# Substitutions at a nanobody's interface with a nucleotidyltransferase domain

The surface this nanobody covers is a patch of strands bordered by helices and loops, where acidic side chains lie among hydrophobic ones. It belongs to a nucleotidyltransferase domain protein from Rhodobacterales. All structures and binding effects here are model predictions, and experiments might show something different.

Target sequence: MQLQADKAKEMKMVSKGAELRAQHADLDRLVVLCQSELSAVQVWLFGSRARGDHHANSDFDILAILPDDAPDAAEDPITVFLLRRRSGLHADLLVARLTDFEGARDTVNTISFIVHREGVRLDV

Starting nanobody: EVQLLESGGGLVQPGGSLRLSCAASGFPFELIIMSWVRQAPGKGPEWVSGILALGKSTYYADSVKGRFTISRDNSKNTLYLQMNSLRAEDTAVYYCARPSDEYLKGDPKYRGQGTLVTVSS

Backbone model:
């Protein structure tokens, strides 16, 4: 009993991103589109929904991490907007290249800093 | 033809307030995150604040938290910075900036001409 409860708790903590994708089909679609269309190597949720202090109608704040050799077109705001719109999710979708994302990890005034500390992985 | 035009700067006493505005055109403003960046004389640019496209998520440099408020009106293509409790170290040229490097930091190529804020004792 106690061991099963410990494993269930551990699985639930590890799979918060998977749980959110199961609860929100449009979020799942967005993650898949980021992976297939942008070759995203990581996808993160941040903001109020990652912290758990959101309201039911709060937007999703999403950061997709691109390989460093991604084409400039993948960073174009219109491309990113259209991809988000195809998912149906009401969200702010942002992108960043892996080296930039890791390089700003400890720079207090960046989205990278925030995501590294409060973010929830969606791609695992 | 991206255009960003800052206004609202001026001379103010310590403890005073100013509201900066940035009129944007030439791009789909409502889809773009926006930032305020400042540059004091003899110093490099410093990111001040950022706001996501929907206008609900806002972020601030520690040096301005609690004193400055970023906002946007997407129907008017306008970005704002309300600056309260101003200090001498806030003296700088303030730029609104459209990020081009994927984060809250603005790219110097996508910023306006700036508006000067002088806080003098």
């Amino acid at each position: 009993m106690q061991l099963q409860a410990d494993k269930a708790k551990e699985m639930k903590m590890v799979s918060k991103g998977a749980e959110l994708r199961a609860q929100h089909a449009d979020l799942d679609r967005l993650v898949v589109l980021c992976q297939s269309e942008l070759s995203a190597v990581q996808v993160w949720l941040f903001g109020s929904r990652a912290r758990g202090d959101h309201h039911a109608n709060s937007d999703f704040d999403i950061l997709a991490i691109l390989p460093d050799d991604a084409p400039d077109a993948a960073e174009d705001p219109i491309t990113v907007f259209l991809l988000r719109r195809r998912s149906g999710l009401h969200a702010d979708l942002l992108v960043a290249r892996l080296t930039d994302f890791e390089g700003a990890r400890d720079t207090v005034n960046t989205i990278s800093f925030i995501v590294h500390r409060e973010g929830v992985r969606l791609d695992v | 033809e991206v255009q960003l035009l800052e206004s609202g700067g001026g001379l103010v006493q310590p403890g005073g307030s100013l509201r900066l505005s940035c009129a944007a055109s030439g791009f789909p403003f409502e889809l773009i995150i926006m930032s305020w960046v400042r540059q004091a004389p003899g110093k490099g640019p410093e990111w001040v604040s950022g706001i996501l496209a929907l206008g609900k998520s806002t972020y601030y440099a520690d040096s301005v938290k609690g004193r400055f408020t970023i906002s946007r009106d997407n129907s008017k293509n306008t970005l704002y910075l309300q600056m309260n409790s101003l200090r001498a170290e806030d003296t700088a040229v303030y730029y609104c900036a459209r990020p081009s490097d994927e984060y809250l930091k603005g790219d110097p190529k996508y910023r306006g001409q700036g508006t000067l804020v002088t806080v003098s004792s």

Residues are numbered sequentially along each chain, without an antibody numbering scheme. Each round alters the running best, initially the starting nanobody, in its binding loops: CDR1, CDR2 or CDR3.

## Leucine 52 to arginine

Can arginine replace the binder's Leu52, a CDR2 residue resting against target Phe46, Asp61, Asp92 and Leu94?

Predicted binding is sharply reduced, and the nanobody cannot be reliably placed. Despite the nearby aspartates, a long, charged side chain probably fits poorly beside the hydrophobic residues.

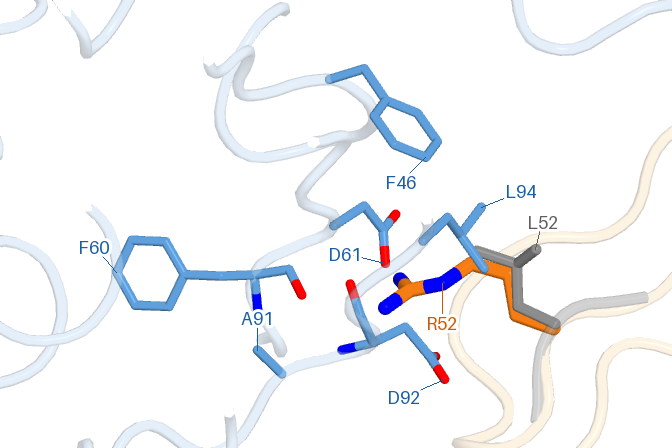
Leucine 52 to arginine, overlaid on the earlier pose, with the old side chain gray, the new one orange, and target residues including Phe46, Asp61 and Asp92 blue. Dashes in these pictures mark polar contacts in a single prediction; only those that persist from model to model count as bonds in the text.

## Leucine 31 to valine and leucine 52 to histidine

What about histidine at that same position, together with valine for the binder's Leu31, which touches target Phe81 from CDR1?

The pair greatly reduces predicted binding and leaves the docking uncertain. Shortening one leucine and making the other polar could each cost hydrophobic contact, but their effects cannot be separated.

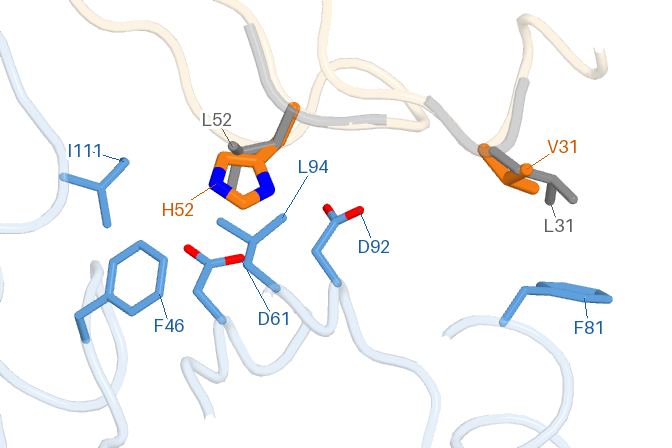
Leucine 31 to valine and leucine 52 to histidine, overlaid on the earlier pose, with target Phe46, Phe81 and Asp92.

## Glutamate 102 to alanine

In CDR3, the binder's Glu102 lies against target Val95. What happens when it is trimmed to alanine?

Predicted binding is essentially unchanged, so the starting design stays. Alanine only grazes the target around Val95 and Ala96, and the binder's Ile33 loses contact with target Leu94. The glutamate apparently contributes little overall.

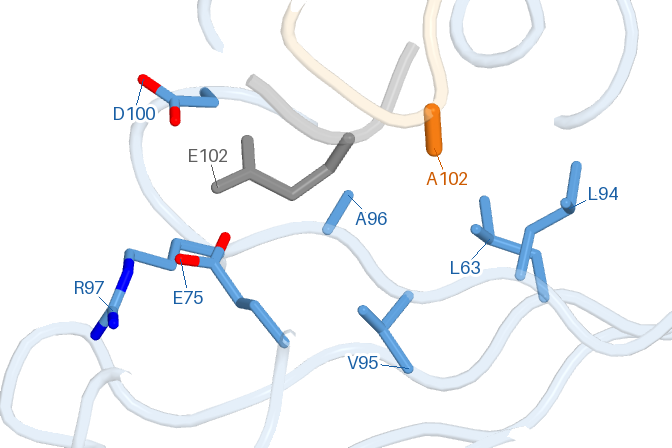
Glutamate 102 to alanine, near target Leu94, Val95 and Ala96.

## Isoleucine 32 to tyrosine

How does tyrosine compare with the binder's Ile32, which meets target Pro77 from CDR1?

It improves predicted binding and joins the running best. Tyr32 meets the same proline, while the binder's Tyr103 gains contact with target Thr110 and its Glu102 leaves target Val95. Aromatic rings often stack well on proline, which may explain the gain.

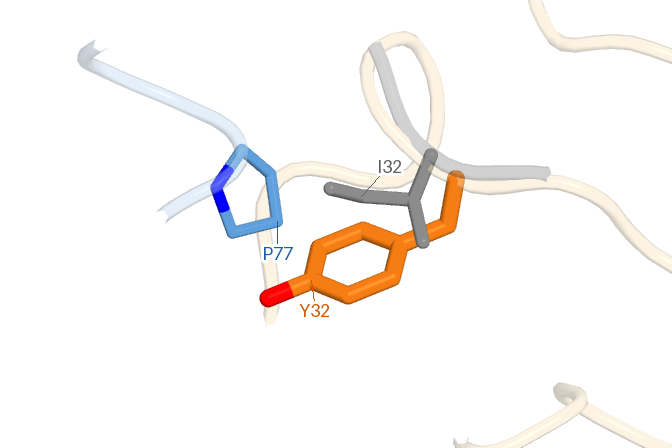
Isoleucine 32 to tyrosine, beside target Pro77.

## Leucine 52 to asparagine

The binder's Leu52 now contacts target Phe46 and Asp92. Can asparagine, similar in size but polar, take its place?

A large reduction in predicted binding follows, with no dependable bound arrangement. Taken with arginine, this suggests that the position needs leucine's nonpolar character.

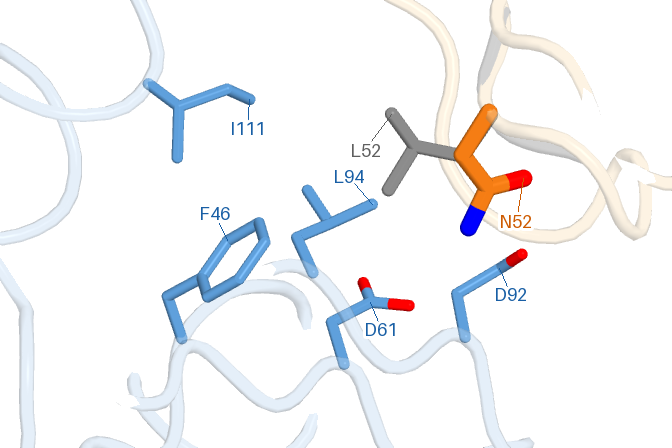
Leucine 52 to asparagine, overlaid on the earlier pose, with target Phe46, Asp61 and Asp92.

## Tyrosine 103 to phenylalanine

The binder's Tyr103, in CDR3, touches target Asp100, Ala104 and Thr110 and hydrogen-bonds to the Asp100 backbone. What if phenylalanine removes its hydroxyl?

Predicted binding stays about level, and tyrosine is retained. Phe103 leans on target Ile111 instead, so new hydrophobic contact may offset the lost interactions.

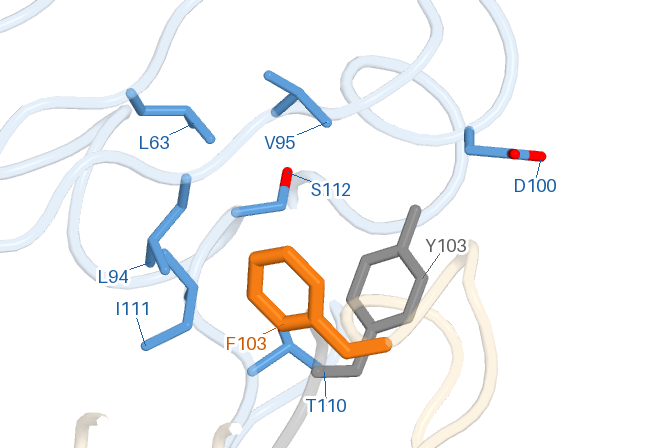
Tyrosine 103 to phenylalanine, with target Asp100, Thr110 and Ile111.

## Tyrosine 32 to tryptophan and leucine 54 to glycine

The binder's Tyr32 sits on target Pro77. Its Leu54, in CDR2, spans target Asp59, His90, Ala91 and Asp92, with a backbone hydrogen bond to the last. What do tryptophan at 32 and glycine at 54 do together?

Predicted binding is much reduced, and no clear binding mode emerges. Glycine removes a side chain and may loosen the loop, though the bulkier tryptophan could also be responsible.

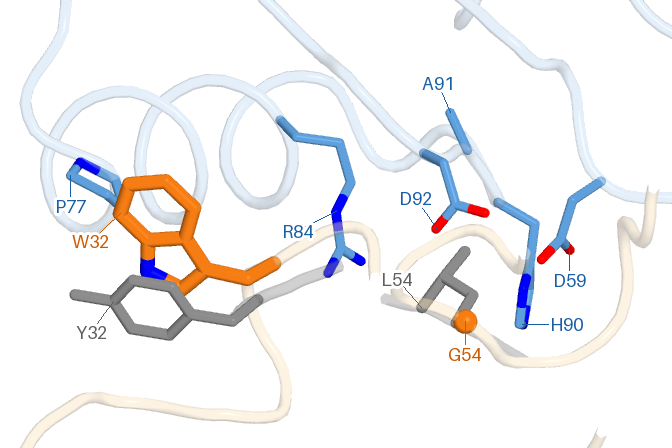
Tyrosine 32 to tryptophan and leucine 54 to glycine, with target Pro77, His90 and Asp92.

## Leucine 31 to tryptophan

In the running best, Leu31 lies along a target helix at Pro77, Ile78 and Phe81. Would tryptophan suit this hydrophobic patch?

The substitution reduces predicted binding. Tryptophan reaches the same residues, so the contacts alone do not explain the loss.

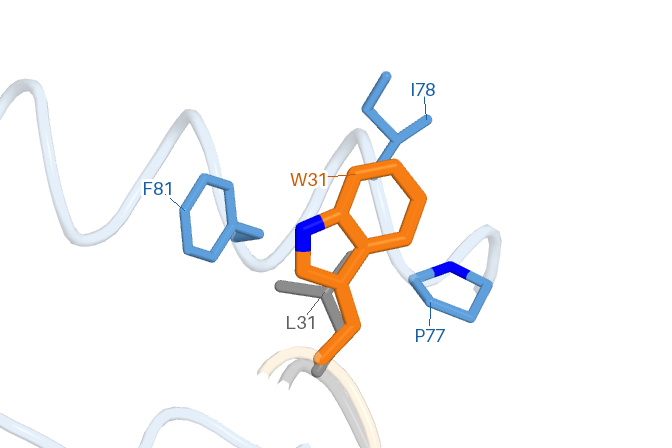
Leucine 31 to tryptophan, with target Pro77, Ile78 and Phe81.

## Leucine 52 to arginine and tyrosine 103 to tryptophan

The binder's Leu52 meets target Phe46 and Asp92, and its Tyr103 meets target Asp100, Ala104 and Thr110. How does arginine at 52 fare alongside tryptophan at 103?

Predicted binding is strongly reduced, and the complex has no trustworthy geometry. Arginine alone did similar damage earlier, making it the likely cause and leaving tryptophan's effect unknown.

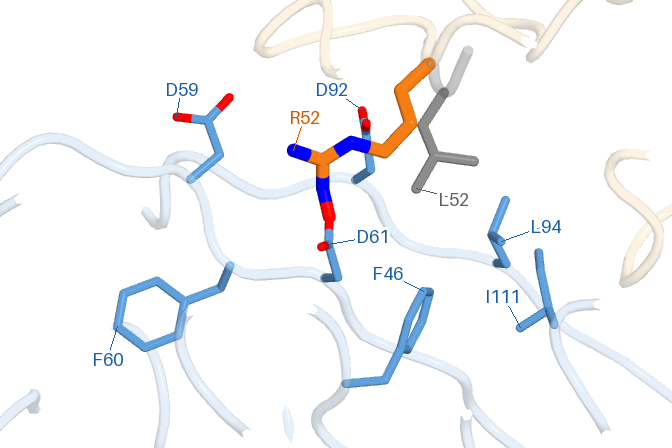
Leucine 52 to arginine, with target Phe46, Asp61, Asp92 and Leu94.

## Lysine 56 to tyrosine

Can tyrosine stand in for the binder's Lys56, a CDR2 neighbour of target Asp59?

The result is a steep reduction in predicted binding, although tyrosine still touches Asp59. Lysine forms a salt bridge there in the starting design, so losing the positive charge is a plausible reason.

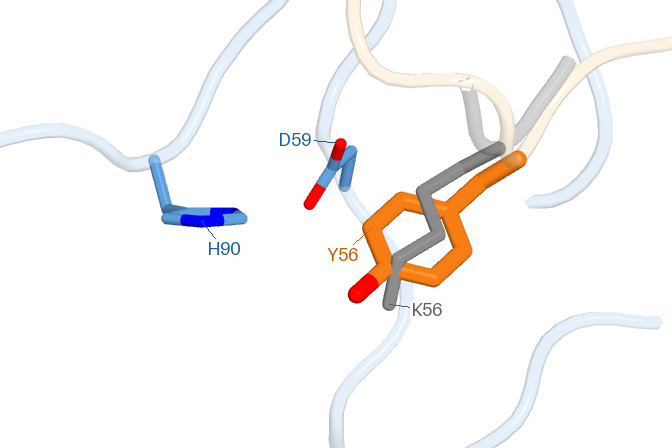
Lysine 56 to tyrosine, near target Asp59 and His90.

## Aspartate 101 to valine and glutamate 102 to isoleucine

In the binder's CDR3, Asp101 has no lasting target contact, and Glu102 only brushes target Val95 and Ile111. What if they become valine and isoleucine?

Predicted binding is improved, and both substitutions carry forward. Val101 meets target Leu94. Ile102 nestles against target Ala96, Phe101 and Ser112, and its backbone hydrogen-bonds to that of target Ile111. Exchanging charges for branched hydrocarbons probably suits this largely nonpolar surface, though the credit belongs to the pair.

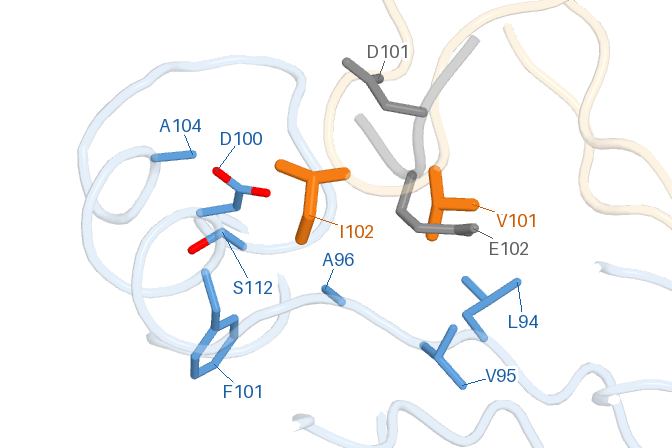
Aspartate 101 to valine and glutamate 102 to isoleucine, with target Leu94, Ala96, Phe101 and Ser112.

## Isoleucine 102 to asparagine

Could asparagine serve where the binder's Ile102 meets target Ala96, Phe101, Ile111 and Ser112?

With asparagine, predicted binding is reduced. Only the Ala96 contact survives, and the backbone hydrogen bond disappears. A nonpolar side chain seems to help seat this part of the loop.

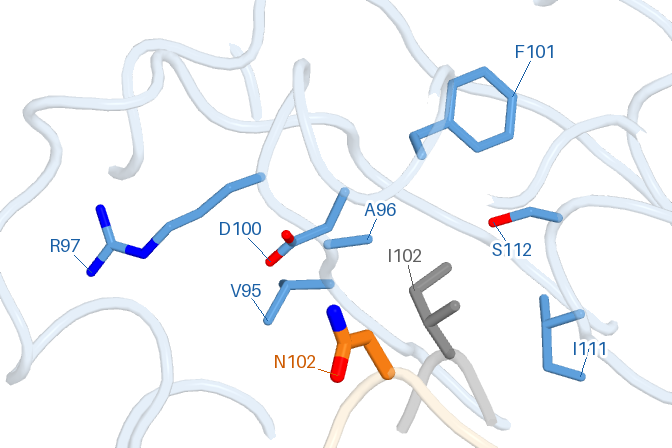
Isoleucine 102 to asparagine, with target Ala96, Phe101, Ile111 and Ser112.

## Tyrosine 59 to methionine

The binder's Tyr59, in CDR2, rests on target Ile114. How does methionine do there?

Predicted binding improves, and Met59 enters the running best. Its partner is still Ile114, so the contacts offer no clear explanation. A flexible, nonpolar chain may simply fit that isoleucine better than a rigid ring.

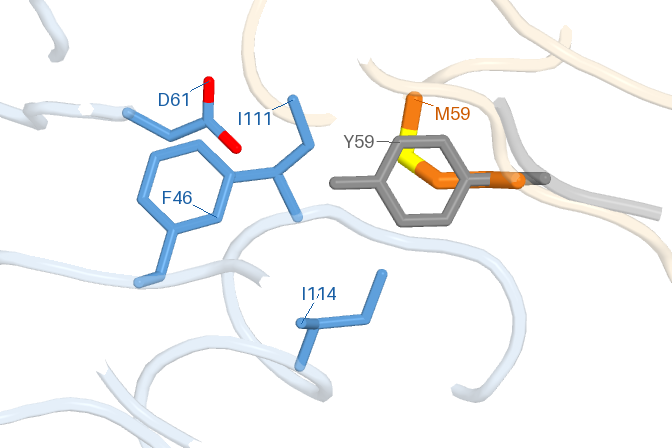
Tyrosine 59 to methionine, with target Phe46, Ile111 and Ile114.

## Isoleucine 102 to phenylalanine

The binder's Ile102 now touches target Ala96, Asp100, Phe101 and Ser112, keeping its backbone bond to Ile111. Would phenylalanine, also hydrophobic, do the same job?

Predicted binding is heavily reduced. The ring gains target Ala104 but loses target Phe101, and the backbone bond is gone. Its bulk probably displaces the loop, suggesting that shape matters as well as hydrophobicity.

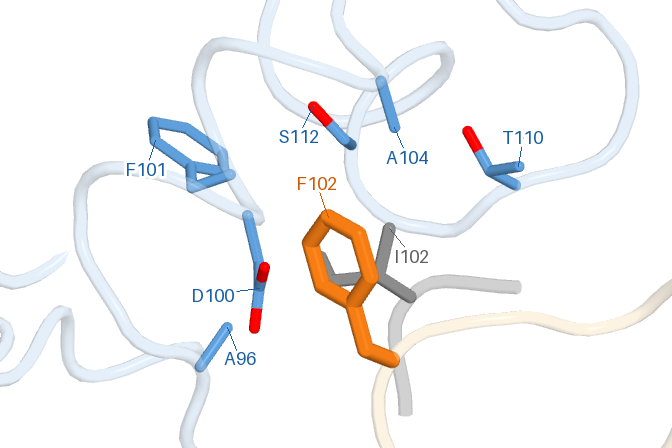
Isoleucine 102 to phenylalanine, with target Ala96, Asp100, Phe101 and Ala104.

## Valine 101 to threonine

What happens when the binder's Val101, against target Leu94, becomes the similarly shaped but more polar threonine?

Predicted binding hardly moves, and valine stays. Threonine keeps Leu94, adds target Val95 and hydrogen-bonds to its backbone. That bond may only repay the cost of taking a hydroxyl out of water.

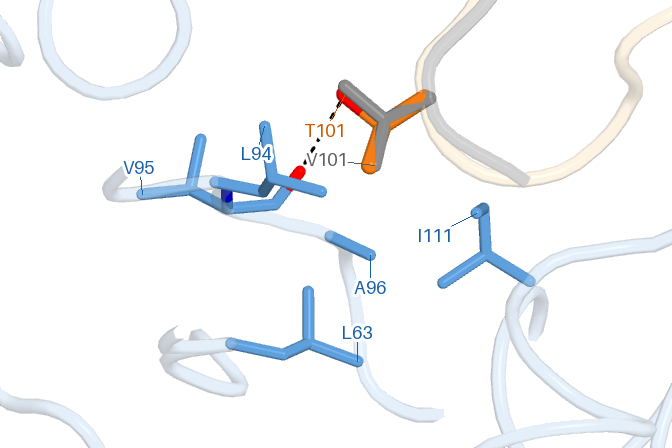
Valine 101 to threonine, with target Leu94 and Val95.

## Valine 101 to tyrosine

And if the binder's Val101, still on target Leu94, becomes tyrosine?

This time predicted binding is greatly reduced. Yet tyrosine touches target Leu94, Val95 and Ala96 and bonds to the Val95 backbone, while the binder's Leu104 gains target Asn109. These added contacts do not explain the loss. Since valine and threonine are both tolerated, size is the likely problem.

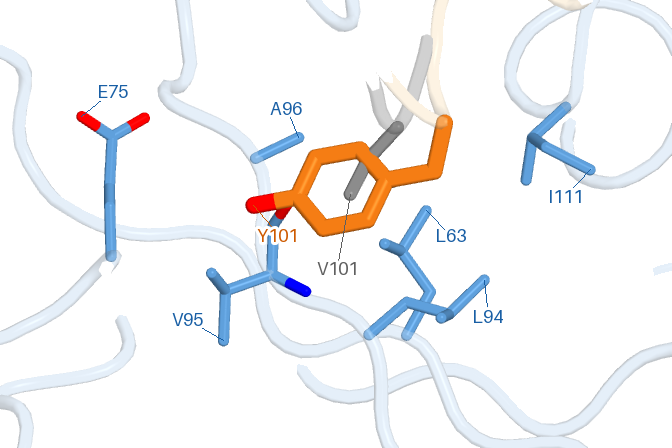
Valine 101 to tyrosine, with target Leu94, Val95 and Ala96.

## The overall best design

The best design combines isoleucine 32 to tyrosine, tyrosine 59 to methionine, aspartate 101 to valine and glutamate 102 to isoleucine. Its predicted binding is greatly improved over the start, and its interface is modelled with confidence.

Final sequence: EVQLLESGGGLVQPGGSLRLSCAASGFPFELYIMSWVRQAPGKGPEWVSGILALGKSTMYADSVKGRFTISRDNSKNTLYLQMNSLRAEDTAVYYCARPSVIYLKGDPKYRGQGTLVTVSS

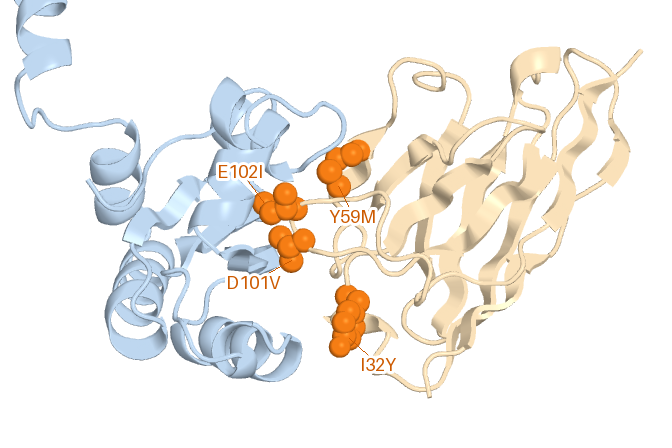
The whole final complex, with the target pale blue, the binder pale orange and side chains that differ from the start as orange spheres.

## What this target wants from a binder

In the binder's CDR2, the predictions favor leucine at 52 beside target Phe46, lysine at 56 near target Asp59, and methionine at 59 on target Ile114. The binder's Leu54 also makes broad contact, though it is never tested alone. Hydrogen bonds link the backbone of binder residues 53 and 54 to target Asp92, and binder Ser57 to target Asp61.

In CDR1, they favor leucine at 31 and tyrosine at 32 against the helix bearing target Pro77. In CDR3, they favor compact, branched side chains: valine or threonine at 101 and isoleucine at 102. Binder position 103 accepts tyrosine or phenylalanine.

The choices to avoid, by these predictions, are charged or polar residues at binder position 52, tyrosine at 56, asparagine at 102, and large aromatic rings at 31, 101 or 102. On this surface, matching size and polarity appears to matter more than adding contacts.